# What does this enzyme surface ask of an antibody?

Our target is a transglycosylase SLT domain-containing protein from Luteibacter, possibly just one domain of it. Enzymes of this family typically cut the glycan strands of bacterial cell walls.

Target sequence: MLNAIVDYGFSLGVPEETIAIVAVTAYQESSFGDQLTNNSSSALGVFQFTIGTWEKYGHLNRENFADQLVVMYERIQYFRERYSIHLSEGKIAGTMTFPEYAYASHKQGPYDPRGIEGNAETQKALTGFRDKWIILSFHVE

The binder is an antibody Fv, a VH paired with a VL. Residues are numbered sequentially along each chain.

Starting design: VH: QVQLVQSGAELKKPGASVKLSCKASGYTFILYPMSWVKQATGQGLEWIGEIFPGNGSSYYNEKFKGRATLTADKSTSTAYMELRSLRSEDSAVYFCAREFGAGLLAIWGTGTTVTVSS VL: DIQMTQSPSSLSASVGDRVTITCKASDHISKYLAWYQQKPGQAPRLLISGADDRDTGVPSRFSGSGTGKDYTLTISSLQPEDFATYYCQQYDDKTWTFGGGTKVEIK

The two are predicted to dock like this:
Amino acid sequence: MLNAIVDYGFSLGVPEETIAIVAVTAYQESSFGDQLTNNSSSALGVFQFTIGTWEKYGHLNRENFADQLVVMYERIQYFRERYSIHLSEGKIAGTMTFPEYAYASHKQGPYDPRGIEGNAETQKALTGFRDKWIILSFHVE
Amino acid sequence: QVQLVQSGAELKKPGASVKLSCKASGYTFILYPMSWVKQATGQGLEWIGEIFPGNGSSYYNEKFKGRATLTADKSTSTAYMELRSLRSEDSAVYFCAREFGAGLLAIWGTGTTVTVSS
Amino acid sequence: DIQMTQSPSSLSASVGDRVTITCKASDHISKYLAWYQQKPGQAPRLLISGADDRDTGVPSRFSGSGTGKDYTLTISSLQPEDFATYYCQQYDDKTWTFGGGTKVEIK
């Protein structure tokens, strides 16, 4: 699964940081597909997309890994644009990195009224993401 | 530097088909979905559908389903829209637009005028 | 489908006027709301995304606001180049849908 994530990212010509974000998100959300379901929500698949989020992509198959991968790589581009704007407007802490912003935006959406700093669930998930980032991002580079 | 260059104007008779092209440059074609949008003369905007060029997956506004076909050629970075069984109400300018974060139409093509008349 | 009701359908204004255009969604769209400007013979141009994020190169006199179902585009001091038709669009839920447009004309 990691090889498929990396190979697809290289075929797109995206920065290695983008590939690392997608890989670490797959690790954090599902342990690279070892746990595809969530008893507490509609979250499903390698990247744990909810039904609500997936409605923007409803013609693609939320149960299909390849479709989740296509969606995830495209979403990172949207989050990159939002990161630049939100950072410049002071909507996020100046110390927040793009990988952290991208994962948090995947977790809660880019427009959650609590923001990233004010969402306890997202802050807890970011701790796990940061730990996995240290482990995994060196393997992509 | 991102550009979407569309094919030239078309004059068609009712019942004919038309295939419009949208050539993309300056970005990775398969990374983003491509939308198609209709604007009849002096009218608003109506979304036709979209395609993910990497896998060819498409989705259509119900109004166009069965008559519109979206395709993409990855080797030429070109998206296509075919509209069949043309009617006079299909006379419009047709835009392609590259999506950003699914559904945000950040970059628009030059537009192609289609005229359907007897 | 989420319907977008845009008002007014047209307005007349002078250079320097403050212009406000509203857009109401038939369901909550979580700030996935865009504003476009279109001049005659041209493709639409993205102005605002995410209800209030100005696109690169868009003058600061354009601002967006709103949440839930109710959204607003404001032009704080209308300029000669701002006479155009404006459209809102939701991109929260497929099918992507547009408001009917607002034509801003010189008084």

Every structure and outcome here is computed; nobody has made these proteins or measured their binding.

How does the starting design sit? In the model, VH Thr28, Ile30 and Leu31 gather around target Leu12, with Leu31 also reaching target Tyr73 and Gln77. VH Tyr32 lies on target Gln77, and VH Pro33 on target Glu74. VH Phe52 covers target His59, Leu60 and Val70, while VH Phe100 packs against target Gln77, Tyr78 and Glu81. On the other side, VL Tyr32 rests on target Pro110 and Tyr111, and VL Asp53 forms salt bridges with target Arg82 and Lys91. Target Lys56 receives hydrogen bonds from both chains. This design is our first parent sequence; an edit is carried forward only if its trial improves on the parent.

## Trial 1: VH Ile30 and Phe100, VL Ser49 and Asp53

Problem: Take VH p.Ile30Trp/p.Phe100Leu with VL p.Ser49Asp/p.Asp53Gln. VH Ile30 packs on target Leu12, and VH Phe100 on target Gln77, Tyr78 and Glu81. VL Ser49 hydrogen-bonds target Arg82. VL Asp53 pairs with target Arg82 and Lys91, packs on Ile85 and hydrogen-bonds His86, though it sits near the like-charged Glu89. How would you describe the impact on binding?

Solution: Strongly negative, most likely. The modelled VH Trp30 makes only slight contact with target Ser11 and Leu12, and VH Leu100 keeps only Tyr78. VL Asp49 gains a salt bridge with target Arg82, but VL Gln53 has none, keeping His86 and touching Tyr111. A neutral Gln cannot replace an acid's ion pairs, which may contribute; the four edits cannot be separated.

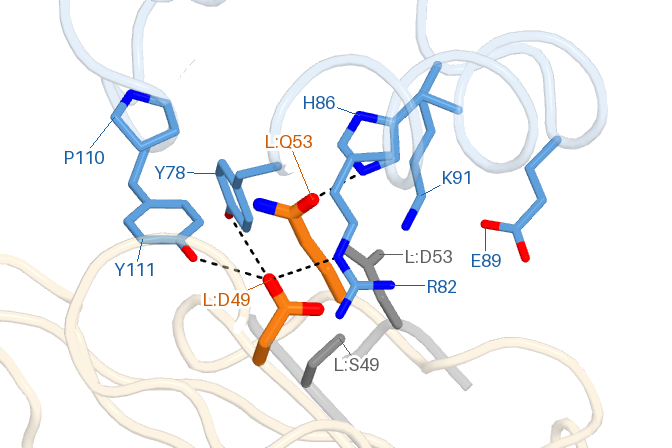
VL p.Asp53Gln and p.Ser49Asp, old side chains gray, new ones orange, and target residues blue, including Arg82, His86 and Lys91. In every panel, a dashed line is a polar contact in that particular model; the text counts only contacts that most of the models share.

## Trial 2: VH Leu104, VL Asp52, Asp53 and Asp55

Problem: Now VH p.Leu104Met with VL p.Asp52Arg/p.Asp53Ser/p.Asp55Ala. VH Leu104 only grazes target Tyr78 and Arg82. VL Asp52 pairs with target Lys91, VL Asp53 with Arg82 and Lys91, and VL Asp55 lies near the like-charged Glu81. Compare the variant with the parent sequence: which is predicted to bind more tightly?

Solution: The parent sequence, by a wide margin. The variant's model settles on no trustworthy placement, so there are no new contacts to read. Two acids facing target Arg82 and Lys91 are gone, one replaced by a positive Arg; that charge change may hurt, though the edits came together.

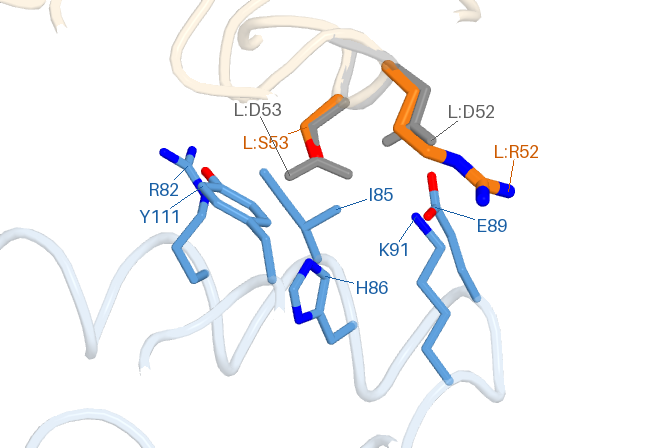
VL p.Asp53Ser and p.Asp52Arg laid onto the earlier design's pose, with target Arg82, Glu89 and Lys91 among the residues drawn.

## Trial 3: VH Tyr32

Problem: A single edit, VH p.Tyr32Arg. The tyrosine packs on target Gln77. I'm tempted to drop this edit from the panel. Would that mean missing a better binder?

Solution: No, drop it; predicted binding falls sharply. The model gives no dependable position for Arg32. Probably the aromatic ring matters here, and Arg has none.

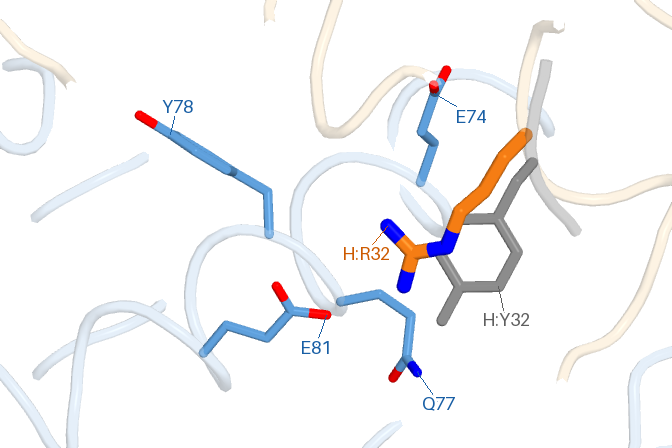
VH p.Tyr32Arg, with target Glu74, Gln77, Tyr78 and Glu81.

## Trial 4: VH Tyr32 again

Problem: Same position, same contact with target Gln77, but a slimmer positive side chain: VH p.Tyr32Lys. True or false: this variant is predicted to bind less tightly than the parent sequence?

Solution: True, and far less tightly. Again the model cannot place the variant with confidence. Lys, like Arg, brings charge but no ring, so the same inference holds.

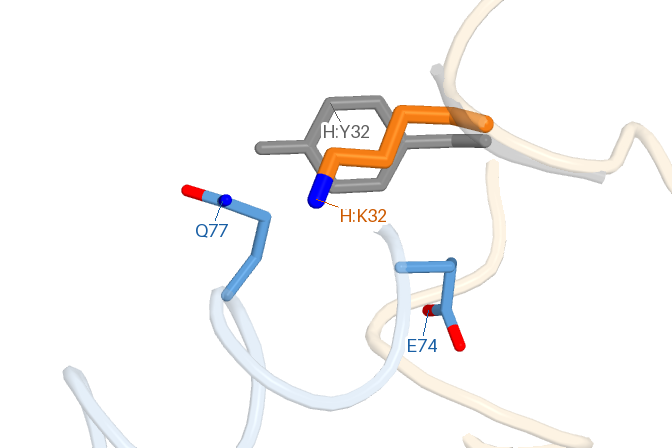
VH p.Tyr32Lys laid onto the earlier design's pose, with target Glu74 and Gln77.

## Trial 5: VL Tyr32

Problem: Cross to the light chain, where VL Tyr32 packs on target Pro110 and Tyr111. The edit is VL p.Tyr32Ile, greasy but not aromatic. What's the verdict?

Solution: Unfavourable, with much weaker binding expected. No reliable pose emerges. Hydrophobicity alone seems not to be enough; the ring is the likelier asset beside target Pro110 and Tyr111.

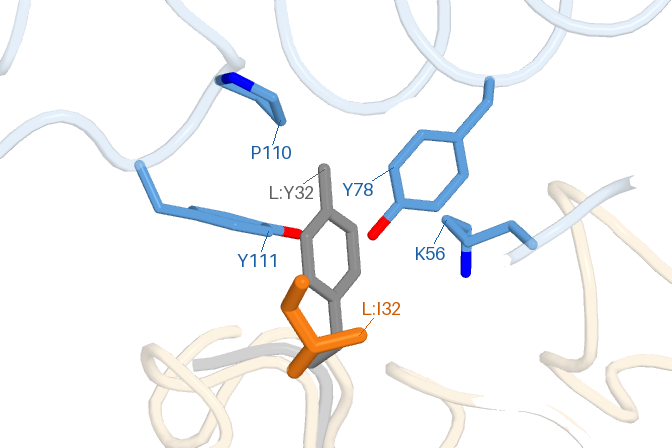
VL p.Tyr32Ile laid onto the earlier design's pose, with target Lys56, Tyr78, Pro110 and Tyr111.

## Trial 6: VH Tyr59, Gly101 and Leu104, VL Tyr32

Problem: Consider VH p.Tyr59Phe/p.Gly101Asn/p.Leu104Pro with VL p.Tyr32Arg. VH Tyr59 packs on target His59, and the backbone of VH Gly101 hydrogen-bonds target Glu74. VH Leu104 makes slight contact with target Tyr78 and Arg82, and VL Tyr32 packs on Pro110 and Tyr111. How would you describe the impact on binding?

Solution: Very negative, most likely. The prediction offers no interface firm enough to interpret. Losing the VL Tyr32 ring is one plausible cause, but this trial cannot isolate it.

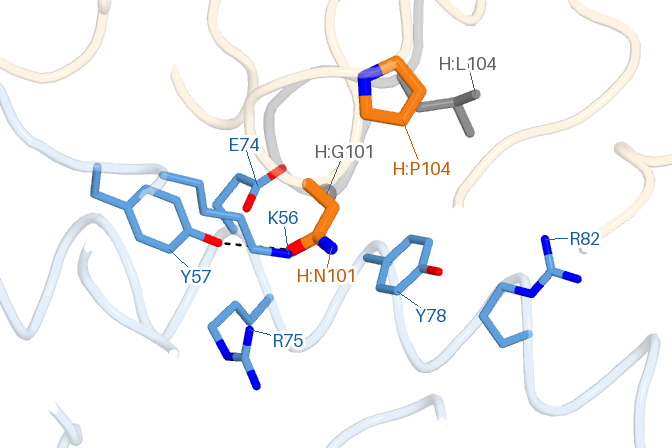
VH p.Gly101Asn and p.Leu104Pro, with target Lys56, Glu74, Tyr78 and Arg82 among the residues drawn.

## Trial 7: VH Tyr32, Phe100 and Ala102, VL Asp53

Problem: Next, VH p.Tyr32Pro/p.Phe100Asn/p.Ala102Ile with VL p.Asp53Ser. VH Tyr32 packs on target Gln77, and VH Phe100 on Gln77, Tyr78 and Glu81. VH Ala102 packs on target Lys56 and Tyr57, with a backbone hydrogen bond to Lys56. VL Asp53 pairs with Arg82 and Lys91. Which is predicted to bind more tightly, this variant or the parent sequence?

Solution: The parent sequence does, and by far. The variant has no believable docked position. Two aromatic rings and one acid vanish together, a likely but unapportioned loss.

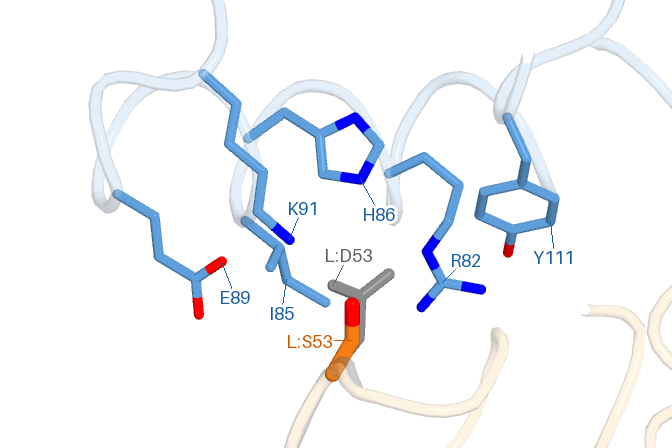
VL p.Asp53Ser laid onto the earlier design's pose, with target Arg82, Ile85, His86 and Lys91 among the residues drawn.

## Trial 8: VL Tyr32 alone

Problem: VL p.Tyr32Arg now stands by itself, replacing the ring on target Pro110 and Tyr111. If we drop it from the panel, do we miss a better binder?

Solution: No, drop it; a large decline is predicted. The model yields no secure contacts. This edit alone is damaging enough to account for a poor result in Trial 6, without clearing its companions. Arg, like Ile, lacks the aromatic ring.

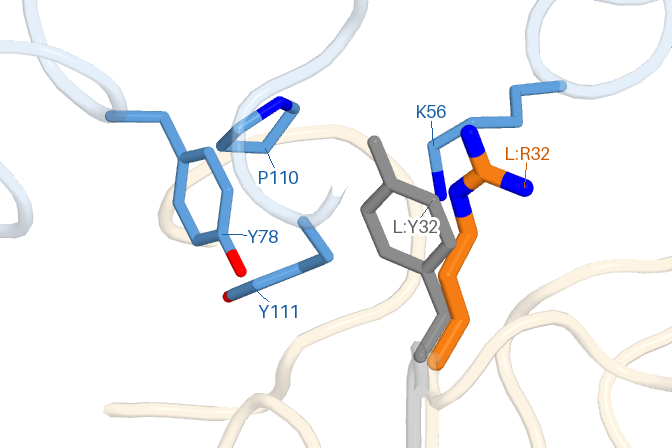
VL p.Tyr32Arg laid onto the earlier design's pose, with target Lys56, Tyr78, Pro110 and Tyr111.

## Trial 9: VH Phe52

Problem: VH Phe52 packs on target His59, Leu60 and Val70. The edit is VH p.Phe52Arg. True or false: the variant is predicted to bind less tightly than the parent sequence?

Solution: False; it is predicted to bind more tightly. Arg52 packs on target Leu60 and Glu74 and forms a salt bridge with Glu74. VH Leu31 also gains target Val14, while VH Glu50 loses its contacts with His59 and VH Phe100 loses Gln77. The new pairing of opposite charges probably outweighs those losses. VH p.Phe52Arg is carried forward.

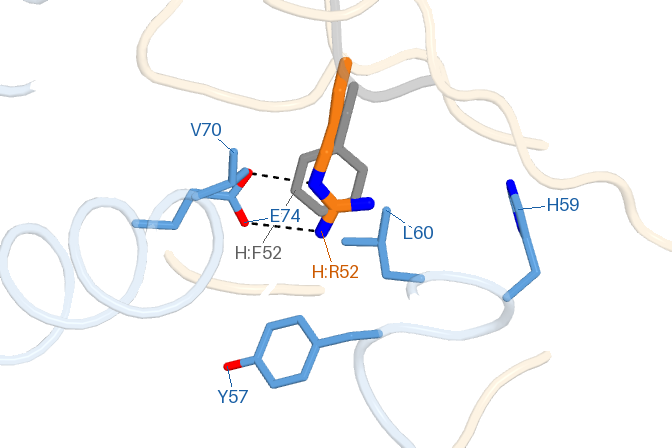
VH p.Phe52Arg, with target Tyr57, His59, Leu60, Val70 and Glu74.

## Trial 10: VL Asp53 alone

Problem: In the new parent sequence, VL Asp53 still pairs with target Arg82 and Lys91, packs on Ile85 and hydrogen-bonds His86, close to Glu89. What's the verdict on VL p.Asp53Ile?

Solution: Unfavourable, with weaker binding predicted. Ile53 keeps only target Ile85. Nearby, VL Ser49 loses Arg82 and VL Asp52 loses Lys91, though VH Phe100 regains Gln77. An uncharged side chain cannot form the salt bridges, the likeliest reason for the drop.

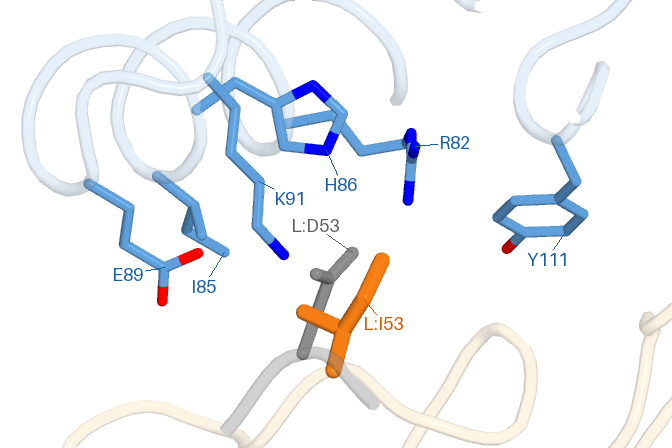
VL p.Asp53Ile, with target Arg82, Ile85, His86, Glu89, Lys91 and Tyr111.

## Trial 11: VH Ser58, Ala102 and Leu104, VL Lys94

Problem: Here come VH p.Ser58Thr/p.Ala102Leu/p.Leu104Gln with VL p.Lys94Glu. VH Ser58 just brushes target His59. VH Ala102 packs on target Lys56 and Tyr57 and hydrogen-bonds Lys56 through its backbone; VH Leu104 packs on Tyr78. The VL Lys94 side chain hydrogen-bonds the backbone of Lys56. How would you describe the impact on binding?

Solution: Positive, most likely. VH Leu102 keeps the backbone bond and now packs on target Arg75 and Tyr78. VH Gln104 stays on Tyr78, and VH Thr58 changes little. VL Glu94 packs on Lys56 and Gly58 and hydrogen-bonds His59 and the backbone of Gly58 and His59. Swapping a positive charge for a negative one near target Lys56 may help, but the gain belongs to the group. All four edits are carried forward.

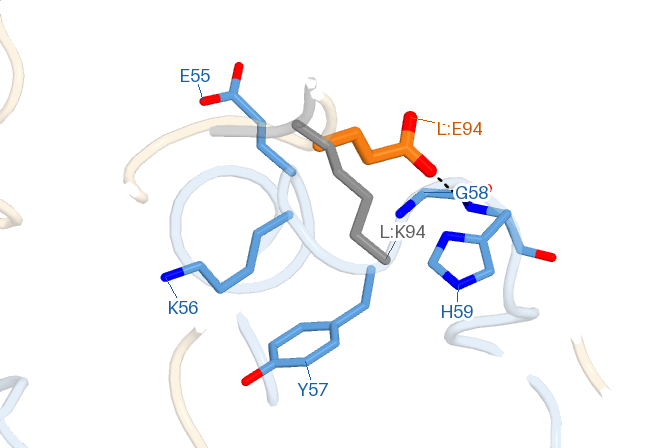
VL p.Lys94Glu, with target Glu55, Lys56, Tyr57, Gly58 and His59.

## Trial 12: VH Leu31 and Leu102, VL Tyr32 and Tyr91

Problem: Try VH p.Leu31Arg/p.Leu102Gln with VL p.Tyr32Ser/p.Tyr91Arg. VH Leu31 packs on target Leu12, Val14 and Gln77; VH Leu102 packs on Arg75 and Tyr78. VL Tyr32 covers Pro110 and Tyr111. VL Tyr91 packs on and hydrogen-bonds Tyr111, and both residues 102 and 91 make backbone bonds to Lys56. Does the variant or the parent sequence come out as the tighter predicted binder?

Solution: The parent sequence, with a large gap. The variant's contacts cannot be trusted. Removing both light-chain rings is a plausible problem, but blame stays shared.

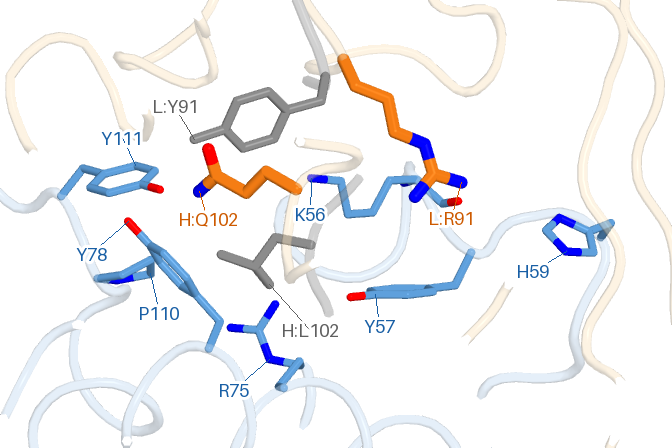
VH p.Leu102Gln and VL p.Tyr91Arg laid onto the earlier design's pose, with target Lys56, Tyr78 and Tyr111 among the residues drawn.

## Trial 13: VH Leu31 alone

Problem: VH p.Leu31Met replaces one hydrophobic side chain with another, over target Leu12, Val14 and Gln77. Would dropping it mean missing a better binder?

Solution: No; it is predicted to bind about the same. Met31 touches the same three target residues, and its similar size and polarity probably explain why. The parent sequence stays.

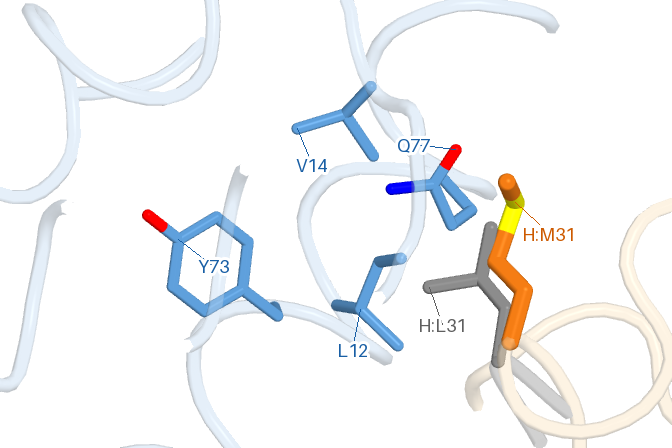
VH p.Leu31Met, with target Leu12, Val14, Tyr73 and Gln77.

## Trial 14: VH Pro33

Problem: VH Pro33 packs on target Glu74. The edit VH p.Pro33Asn offers a polar side chain instead. True or false: predicted binding is weaker than the parent sequence's?

Solution: True, much weaker. Yet Asn33 gains a hydrogen bond to target Glu74, VH Tyr32 gains one to Gln77, and VH Gln104 one to Tyr78. Against that, VH Thr28 loses Leu12 and VH Glu50 loses its bond to His59. Those losses may contribute, but the contacts don't fully explain so large a fall.

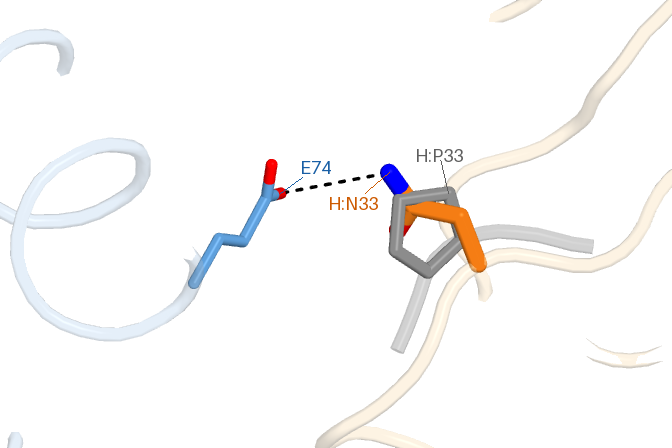
VH p.Pro33Asn, with target Glu74.

## Trial 15: VH Leu102

Problem: VH Leu102 packs on target Arg75 and Tyr78, and its backbone hydrogen-bonds Lys56. What's the verdict on VH p.Leu102Phe, a larger, aromatic replacement?

Solution: Unfavourable, with weaker binding predicted. Phe102 touches more of the target, namely Lys56, Arg75, Tyr78, Phe79 and Pro110, but the backbone bond to Lys56 is gone. Perhaps the bulkier ring costs that bond, and the added packing doesn't repay it.

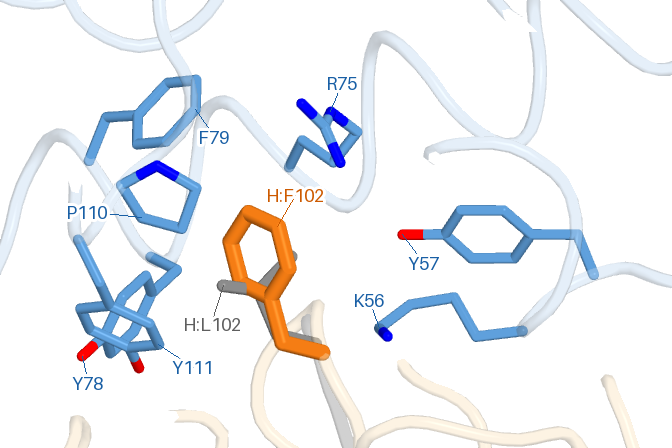
VH p.Leu102Phe, with target Lys56, Arg75, Tyr78, Phe79 and Pro110 among the residues drawn.

## Trial 16: VH Leu31, Gly101 and Leu102, VL Gly50

Problem: Consider VH p.Leu31Asn/p.Gly101Trp/p.Leu102Trp with VL p.Gly50Glu. VH Leu31 packs on target Leu12, Val14 and Gln77, and VH Leu102 on Arg75 and Tyr78, with its backbone bond to Lys56. VH Gly101 lies lightly against Tyr57, Glu74 and Arg75, as VL Gly50 does against Tyr78 and Tyr111. How would you describe the impact on binding?

Solution: Severely negative, most likely. The model finds no convincing arrangement. Two neighbouring tryptophans may simply be too bulky, though no single edit can be blamed.

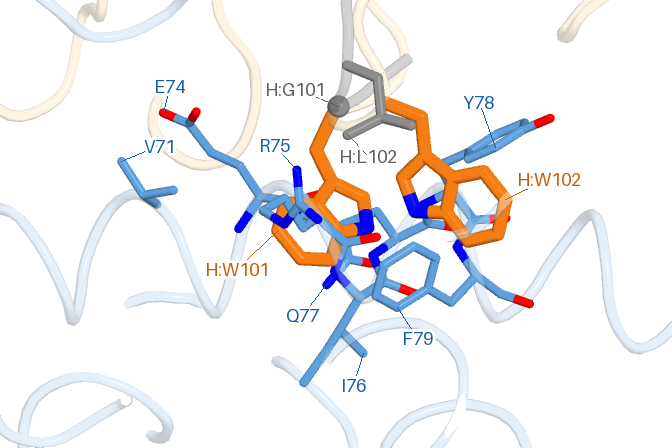
VH p.Leu102Trp and p.Gly101Trp laid onto the earlier design's pose, with target Glu74, Arg75, Tyr78 and Phe79 among the residues drawn.

## Trial 17: VL Arg54

Problem: VL Arg54 forms a salt bridge with target Glu89. VL p.Arg54Ile gives it up. Compare the variant with the parent sequence: which is predicted to bind more tightly?

Solution: Neither; they look equivalent. Ile54 lies only lightly against target Ile85, while VH Leu102 picks up Tyr111. This salt bridge apparently adds little to the predicted binding. The parent sequence stays.

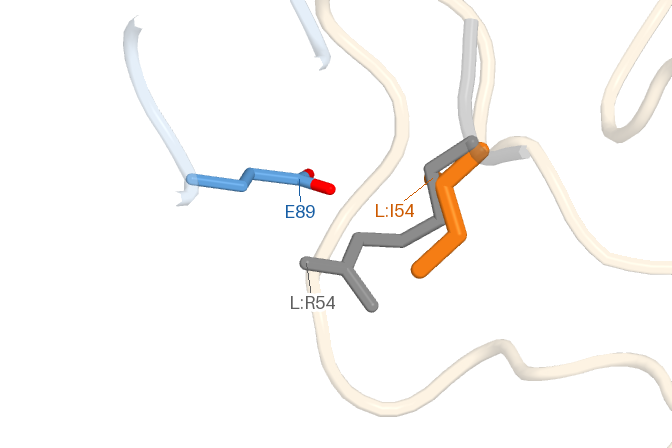
VL p.Arg54Ile, with target Glu89.

## Where the design ends up

The overall best is the parent sequence set in Trial 11: the start plus VH p.Phe52Arg/p.Ser58Thr/p.Ala102Leu/p.Leu104Gln and VL p.Lys94Glu. It is predicted to bind far better than the starting design.

Final design: VH: QVQLVQSGAELKKPGASVKLSCKASGYTFILYPMSWVKQATGQGLEWIGEIRPGNGSTYYNEKFKGRATLTADKSTSTAYMELRSLRSEDSAVYFCAREFGLGQLAIWGTGTTVTVSS VL: DIQMTQSPSSLSASVGDRVTITCKASDHISKYLAWYQQKPGQAPRLLISGADDRDTGVPSRFSGSGTGKDYTLTISSLQPEDFATYYCQQYDDETWTFGGGTKVEIK

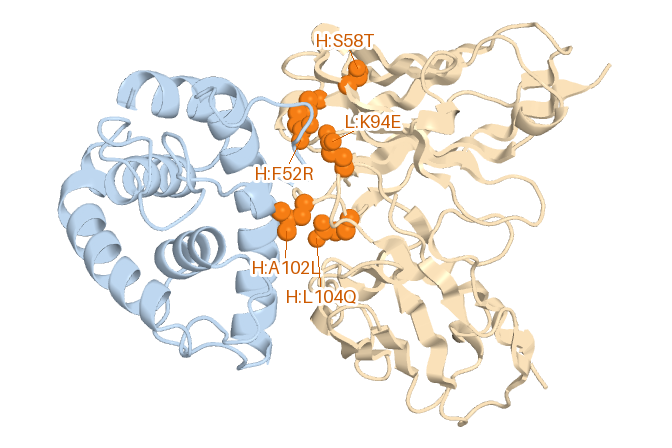
The whole final complex, target pale blue and binder pale orange, with the side chains that differ from the start as orange spheres.

## What this target wants from a binder

The predictions favor an aromatic side chain at both Tyr32 positions: the VH one on target Gln77, the VL one on target Pro110 and Tyr111. Every replacement tried there fared far worse, including single edits to Arg at each.

They favor a positive charge at VH 52, facing target Glu74, and a negative one at VL 53, facing target Arg82 and Lys91. Not every salt bridge earns its place, though: the one from VL Arg54 to target Glu89 looks dispensable.

At VH 31, over target Leu12 and Val14, a medium-sized hydrophobic residue suits: Leu and Met look equal, while Arg and Asn appeared only in failing groups. VH Pro33 is best left alone. At VH 102, Leu is favored over Phe, and keeping the backbone bond to target Lys56 seems wise. Glu at VL 94, near target Lys56 and His59, looks promising, but it was never tested apart from its companions.

What to avoid? Trading the key rings for charge or plain grease, removing the acid at VL 53, and assuming that more contacts always mean tighter predicted binding.